Student: What is the target, and where does the binder sit?

Tutor: It is CarD from Eubacteriales, a transcription factor that binds RNA polymerase. The site combines an exposed strand with neighboring helices, offering hydrophobic patches among positively charged side chains.

Student: The target sequence is: MIFNVGDKIIYPVHGACVVEAVEEKEILGERKLCYILNIPQEKLHVMVPMDKAVDVGMRQIVNHEILENVLSDFNLGNTDPIILENQRWCKDINKKKFKSGDIYKGAEIIRDLTRKGQINKLGADDVNMLNNARHVFVSEIMEVKGLKEEQAVRLLDEVLNS

The starting minibinder, with 88 residues, is: SEPFDNIEVPDDEEPDDIHYFIRVRDEDVTEDEMARIGVNLAPMLGDLDAPIRVSRSVDADGNRVVFVSKGSLYVAVIAPPSPEDRHQ

Predicted starting complex, target first:
Amino acid sequence: MIFNVGDKIIYPVHGACVVEAVEEKEILGERKLCYILNIPQEKLHVMVPMDKAVDVGMRQIVNHEILENVLSDFNLGNTDPIILENQRWCKDINKKKFKSGDIYKGAEIIRDLTRKGQINKLGADDVNMLNNARHVFVSEIMEVKGLKEEQAVRLLDEVLNS
Amino acid sequence: SEPFDNIEVPDDEEPDDIHYFIRVRDEDVTEDEMARIGVNLAPMLGDLDAPIRVSRSVDADGNRVVFVSKGSLYVAVIAPPSPEDRHQ
């Protein structure tokens, strides 16, 4: 069992949430252990089979030190030219990063797609990926630093412009 | 317990596995908004080359169900009956 009840976790697309319970559920005739996640600001409950949790990129919320390192390094490095030049590879690479459960790879998605958008208008898939990656990252800043959404967005934008 | 029990997949959907069940507690949510929840997940998590499919159903308890799939990824988004449907 990778996650415990009460754990603060990151769930892709929805961002920061809490493991409310672990329950056995019957899904398509098979009994499976499932995480029950509560996302109270969205009035949502999410049930994820435990054997799928890592595959979809669920992870623990990072500590202050890790978040500060990610923010400090956020704009470092060059964007791989293939991200800028090949839409198929861009989608594939960013999808793998998004599902990886790695905050550094999430930061790379935001960095690279922000830079790409400064050169040319982003396509719909890239806009969707950027919005989701930003939403998740902002929610984690909010939880780790105890900030309101507007404050966390400003912090991210400051880092991106540095 | 009850939101995730006895959910049936529509006839046109024969998944090997269902990855996500999402219960929306807001009875005022529209089916378009429910679909949007699943459609936001599909590009992120679904098979890259597979089409996104959306279907709508009602479960045995009268809850609205929106299924969204992209290849092997299946998402069920569930909400209570709409206020309009309760007057019918």
């Amino acid at each position: 069992m990778i996650f415990n009840v009460g754990d603060k976790i990151i769930y892709p697309v929805h961002g920061a949430c809490v493991v409310e319970a672990v329950e056995e559920k019957e899904i398509l005739g098979e009994r499976k252990l499932c995480y029950i996640l509560n996302i109270p600001q969205e009035k949502l409950h999410v049930m994820v089979p435990m054997d799928k949790a890592v595959d979809v990129g669920m992870r623990q919320i990072v500590n202050h030190e890790i978040l500060e390192n990610v923010l400090s390094d956020f704009n470092l490095g060059n964007t791989d030219p293939i991200i800028l030049e090949n839409q198929r590879w861009c989608k594939d690479i960013n999808k793998k990063k998004f599902k990886s459960g790695d905050i550094y790879k999430g930061a790379e998605i935001i960095r690279d797609l922000t830079r790409k958008g400064q050169i040319n208008k982003l396509g719909a898939d890239d806009v969707n990926m950027l919005n989701n990656a930003r939403h998740v990252f902002v929610s984690e800043i909010m939880e780790v630093k105890g900030l309101k959404e507007e404050q966390a967005v400003r912090l991210l934008d400051e880092v991106l412009n540095s | 317990s009850e939101p995730f029990d006895n959910i049936e997949v529509p006839d046109d959907e024969e998944p090997d596995d269902i990855h996500y069940f999402i219960r929306v507690r807001d009875e005022d949510v529209t089916e378009d908004e429910m679909a949007r929840i699943g459609v936001n997940l599909a590009p992120m998590l679904g098979d890259l080359d597979a089409p996104i499919r959306v279907s709508r159903s009602v479960d045995a308890d009268g809850n609205r169900v929106v299924f969204v799939s992209k290849g092997s990824l299946y998402v069920a988004v569930i909400a209570p009956p709409s206020p309009e449907d309760r007057h019918q």

What is the evidence for comparing its variants?

Tutor: Every structure and binding outcome here comes from computation, not experiment.

Student: The binder's Tyr20 rests against target Tyr11 and Val56. Is a design with isoleucine in place of Tyr20 predicted to bind more strongly?

Tutor: Yes, it appears to, and it becomes the best design so far. Ile20 keeps only the contact with target Val56. Its branched side chain may suit this binder strand better than a bulky ring.

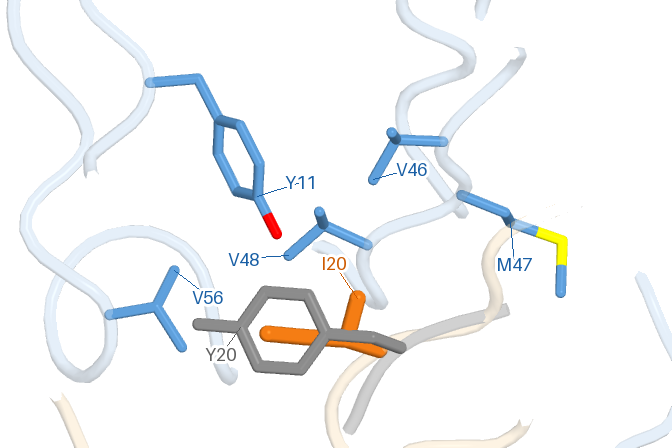
Isoleucine (orange) in place of binder Tyr20 (gray), with target residues in blue, including Tyr11 and Val56. Here and below, any dashes link polar atoms that lie close in one sampled model; the text follows the consensus of the predictions, so the two can differ.

Student: Binder Arg23 makes a backbone hydrogen bond with target His45. How does predicted affinity change with serine in place of Arg23?

Tutor: It holds steady, so arginine stays. Serine makes the same bond, which needs no long side chain.

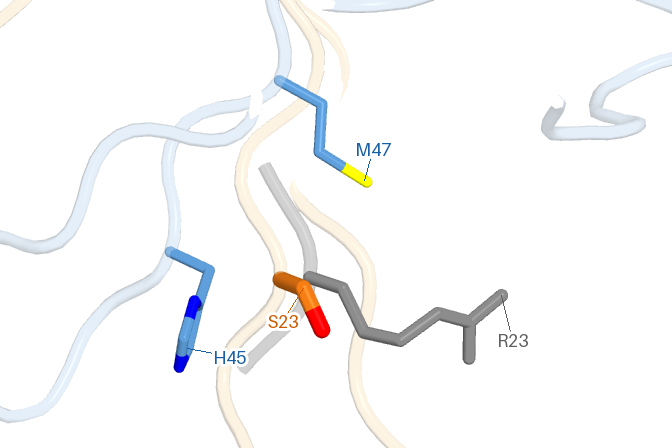
Serine in place of binder Arg23, near target His45 and Met47, with the old binder overlaid on the new pose.

Student: Binder Arg25 lies against target His45 and pairs with the backbone of Lys43, while binder Asp47 grazes target Lys95. Is aspartate in place of Arg25, with glutamate in place of Asp47, an upgrade or a downgrade?

Tutor: A large predicted upgrade, and both mutations carry forward. Asp25 keeps the backbone bond, contacts target Lys43 and Leu44, and hydrogen-bonds to His45. Glu47 still only grazes the lysine. Removing a positive charge beside target Lys43 plausibly helps, though this pair cannot apportion the credit.

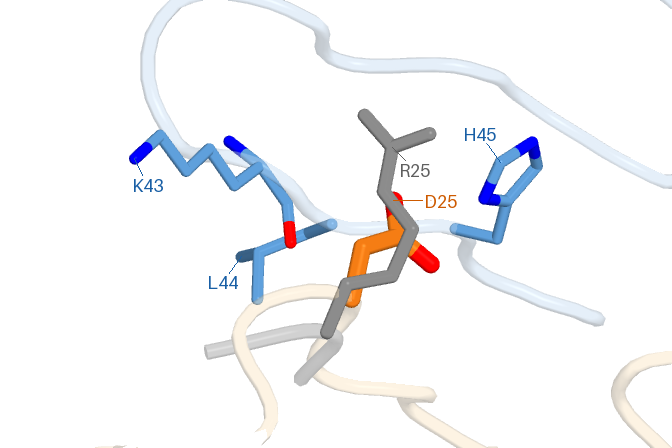
Aspartate in place of binder Arg25, with target Lys43, Leu44 and His45.

Student: Back at the backbone bond to target His45, would alanine in place of Arg23 make the binder better?

Tutor: Probably not; it looks worse in the prediction and is dropped. The bond survives, but contacts shift elsewhere, with binder Leu45 losing target Lys99. Since serine is tolerated, this strand position may prefer a polar side chain.

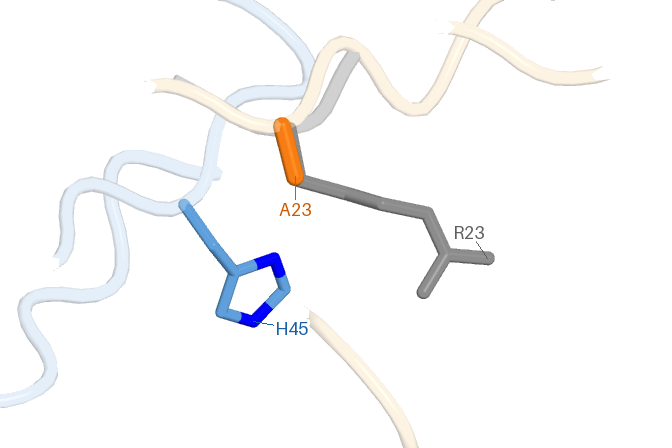
Alanine in place of binder Arg23, with target His45.

Student: The binder's Glu47 sits in a loop, just brushing target Lys95. Should alanine in place of Glu47 count as a gain of binding?

Tutor: No, it is predicted to lose binding, so glutamate stays. Ala47 has no lasting target contact, and binder Met44 loses target Phe98. A negative charge near the lysine may help even without a salt bridge.

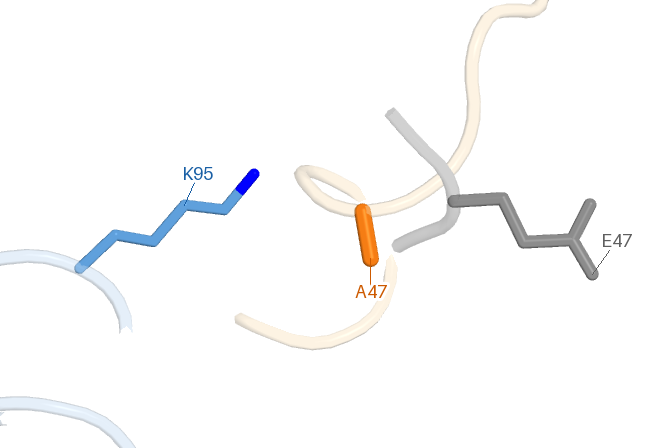
Alanine in place of binder Glu47, with target Lys95.

Student: Binder Asp26 and Glu47 hardly reach target Lys43 and Lys95, respectively. Is tryptophan in place of Asp26, with aspartate in place of Glu47, predicted to bind more strongly?

Tutor: No, it appears to bind more weakly, and neither is kept. Trp26 leans on target Lys43 and Asp47 remains peripheral, while binder Phe4 loses target Ile36, His45 and Val46. Either mutation could be responsible.

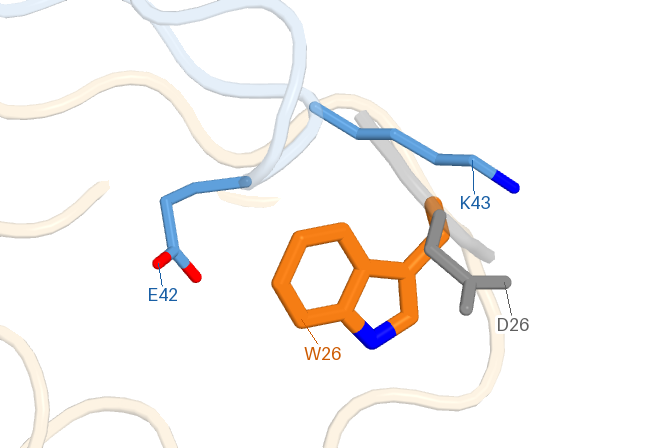
Tryptophan in place of binder Asp26, with target Glu42 and Lys43.

Student: In another binder loop, Asp16 skims target Leu28. What happens to predicted affinity with tryptophan in place of Asp16?

Tutor: It falls, so aspartate stays. The large ring still only skims that leucine, and binder Phe4 loses some packing. The mutation may leave a hydrophobic group exposed with little in return.

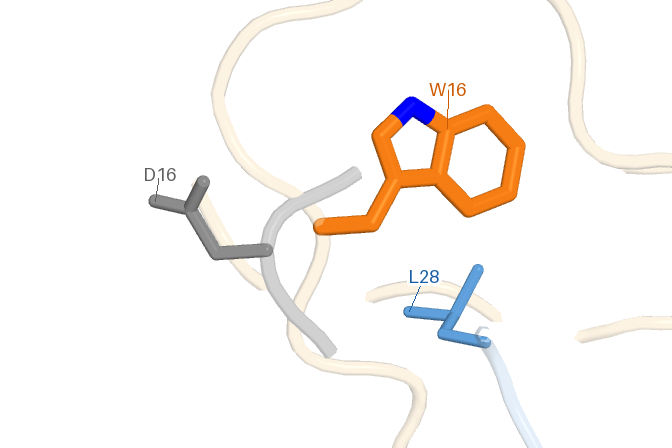
Tryptophan in place of binder Asp16, with target Leu28.

Student: Binder Asp49 forms a salt bridge from its loop to target Arg88. Is alanine in place of Asp49 an upgrade or a downgrade?

Tutor: A predicted downgrade, and it is set aside. Ala49 makes no consistent contact with the target. The missing charge pair is the likely cause, although binder Phe4 also loses contacts.

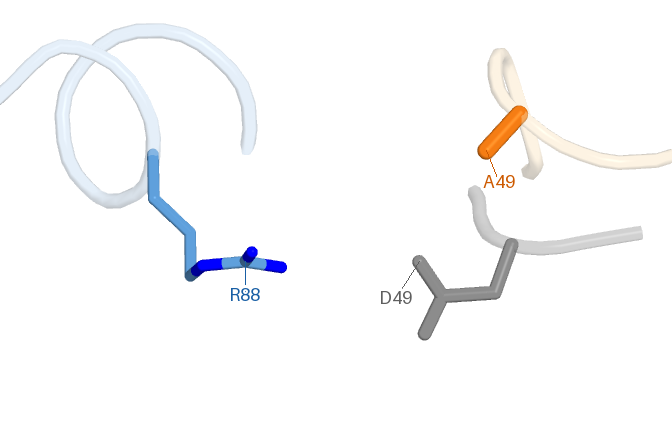
Alanine in place of binder Asp49, with target Arg88.

Student: Pro43, in the binder's second helix, lightly touches target Lys95 and Asn128. Would glutamate in place of Pro43 make the binder better?

Tutor: Probably, yes; predicted binding improves, making this the best design so far. Glu43 makes a backbone hydrogen bond with target Lys95. Farther away, binder Pro15 and Asp16 gain hydrogen bonds to target Lys32 and Lys52, while binder Asp17 loses its salt bridge to the former. Proline lacks the amide hydrogen that helices use, so removing it may matter more than adding charge.

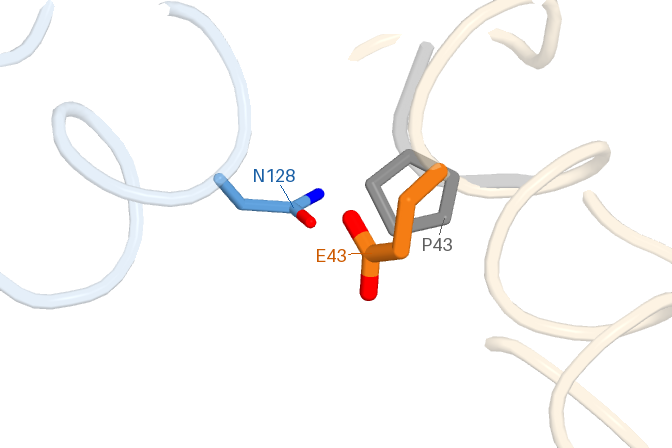
Glutamate in place of binder Pro43, with target Asn128.

Student: Binder Asp25 contacts target Lys43, Leu44 and His45, and binder Leu48 nestles against target Arg88, Lys91 and Asp92. Does leucine in place of Asp25, with serine in place of Leu48, gain binding?

Tutor: No, the prediction is neutral, and neither carries forward. Leu25 keeps the backbone bond to target Lys43 and replaces the His45 hydrogen bond with packing. Ser48 does the reverse, trading packing for hydrogen bonds to target Asp92 and Lys95. Both exchanges may be even, or their effects may cancel.

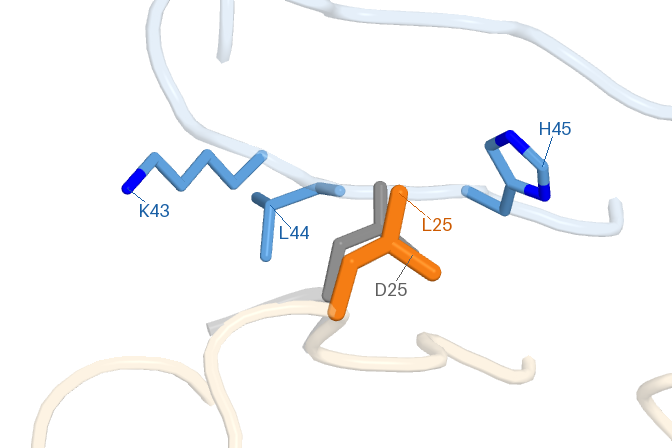
Leucine in place of binder Asp25, with target Lys43, Leu44 and His45.

Student: Binder Val9 touches target Ile27 and Leu28. Binder Phe21 lies against target Lys25 and Met47, also pairing with the methionine's backbone. Is tryptophan in place of Val9, with glycine in place of Phe21, predicted to bind more strongly?

Tutor: Yes, it appears to, and both join the best design so far. Trp9 meets the same two residues as valine, while Gly21 retains only the backbone bond. Tryptophan may cover that hydrophobic patch more fully, or glycine may relieve crowding; the two effects are not separated.

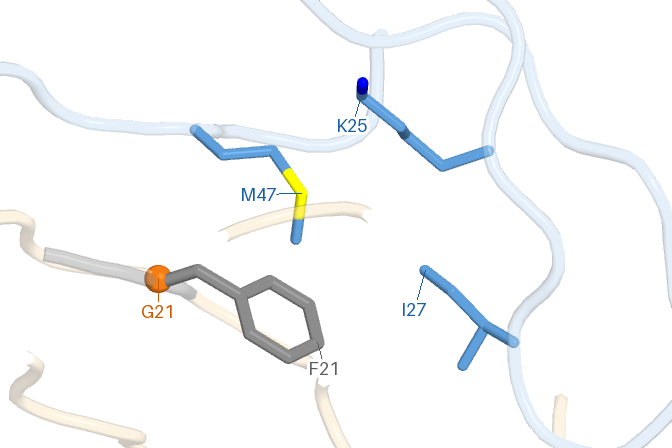
Glycine in place of binder Phe21, with target Lys25, Ile27 and Met47.

Student: Binder His19 rests on target Ile27, and binder Asp25 bonds to target Lys43 and His45. How does predicted affinity respond to phenylalanine in place of His19, with leucine in place of Asp25?

Tutor: It holds steady, so neither is adopted. Phe19 additionally reaches target Leu28, and Leu25 again lies against target Lys43 and His45. Binder positions 23 and 25 both lose side-chain hydrogen bonds with that histidine, perhaps offsetting the added packing.

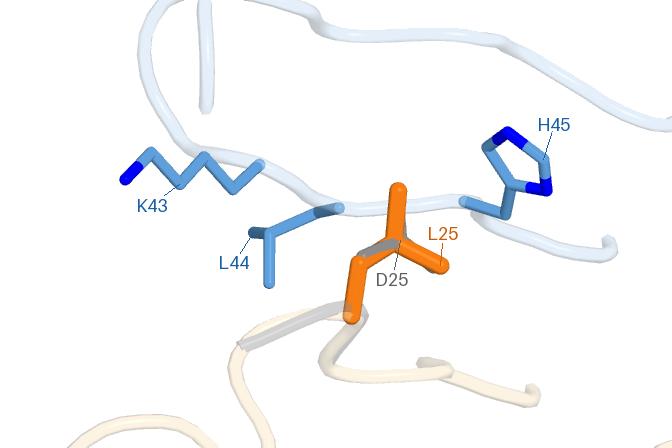
Leucine in place of binder Asp25, beside target Lys43, Leu44 and His45.

Student: Binder Asn40 hydrogen-bonds to target Asn128 and Asn132, and binder Asp49 pairs with target Arg88. Is aspartate in place of Asn40, with glutamate in place of Asp49, an upgrade or a downgrade?

Tutor: Neither; it is a predicted sideways move and is not kept. Asp40 loses steady contact, while Glu49 preserves the salt bridge. This suggests that the asparagine's bonds are dispensable and that either acid can serve the arginine.

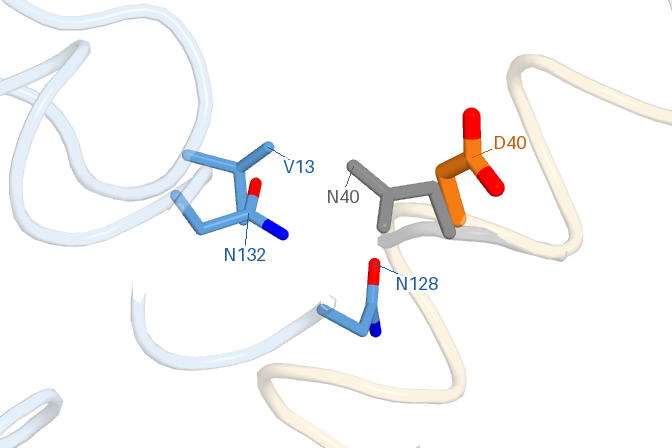
Aspartate in place of binder Asn40, with target Val13, Asn128 and Asn132.

Student: Ile37, in the binder's second helix, has only a glancing contact with target His14. Would valine in place of Ile37 be better?

Tutor: Probably not; predicted binding looks unchanged, and isoleucine stays. Valine's contact is just as marginal, so trimming a carbon presumably costs little.

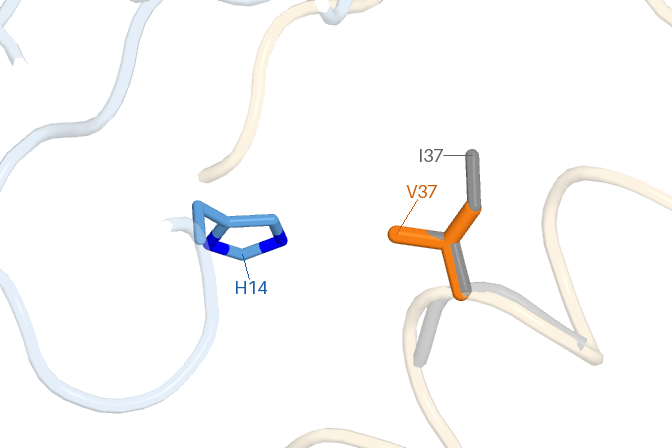
Valine in place of binder Ile37, with target His14.

Student: Binder Asp26 scarcely meets target Lys43. Is alanine in place of Asp26 a gain-of-binding mutation?

Tutor: No, it is computed to be neutral, and aspartate remains. Alanine has no stable contact, suggesting that this loop side chain contributes little.

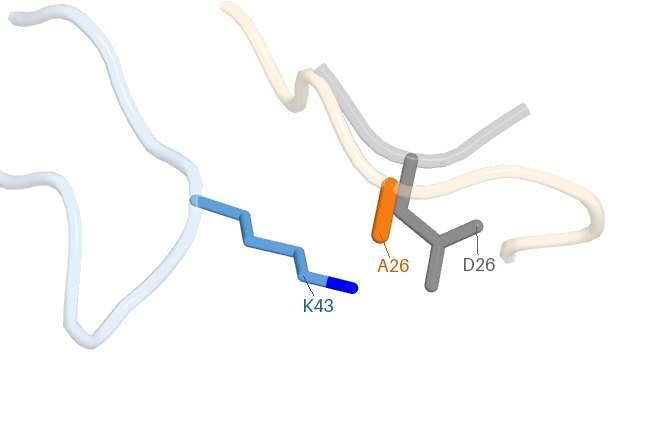
Alanine in place of binder Asp26, with target Lys43.

Student: Binder Glu43 has a backbone bond with target Lys95, and binder Leu45 sits among target Val13, Val56, Phe98 and Lys99. Is histidine in place of Glu43, with aspartate in place of Leu45, predicted to bind more strongly?

Tutor: No, it appears comparable, so the best design so far stands. His43 keeps the backbone bond. Asp45 gives up the hydrophobic packing but retains a backbone bond with target Lys99 and adds a hydrogen bond to Tyr11, which may compensate.

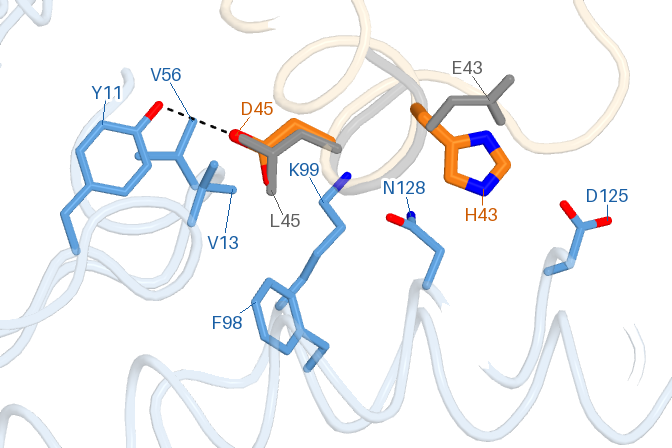
Aspartate in place of binder Leu45 and histidine in place of Glu43, with target residues including Tyr11, Val13, Phe98 and Lys99.

Student: Which design is best overall?

Tutor: The one with tryptophan in place of Val9, isoleucine in place of Tyr20, glycine in place of Phe21, aspartate in place of Arg25, and glutamate in place of both Pro43 and Asp47. Its interface is confidently modelled, and its predicted binding is far better than the start's.

Its sequence is: SEPFDNIEWPDDEEPDDIHIGIRVDDEDVTEDEMARIGVNLAEMLGELDAPIRVSRSVDADGNRVVFVSKGSLYVAVIAPPSPEDRHQ

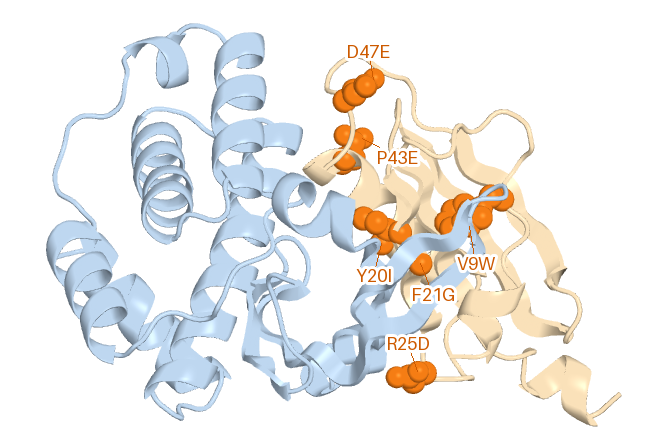
The final complex, with the target pale blue, the binder pale orange and side chains that differ from the start as orange spheres.

Student: So what does this target want from a binder?

Tutor: The predictions favor backbone pairing from binder positions 21, 23 and 25 to target Met47, His45 and Lys43. Along that binder stretch, they prefer isoleucine to tyrosine at 20 and a polar residue at 23. Aspartate, or apparently leucine, suits 25, and glycine works at 21 alongside tryptophan at 9.

Hydrophobic contacts surround the pairing: binder Phe4 on target Ile36 and Met47, binder Trp9 on target Ile27 and Leu28, and binder Met44 and Leu45 around target Phe98. In paired mutations, binder positions 45 and 48 also accept polar residues that make hydrogen bonds.

Facing the target's basic helix, the predictions favor glutamate at binder position 47, an acid at 49 for target Arg88, and a replacement for proline at 43. They advise against alanine at binder positions 23, 47 or 49, and against tryptophan at 16, where it finds little to cover.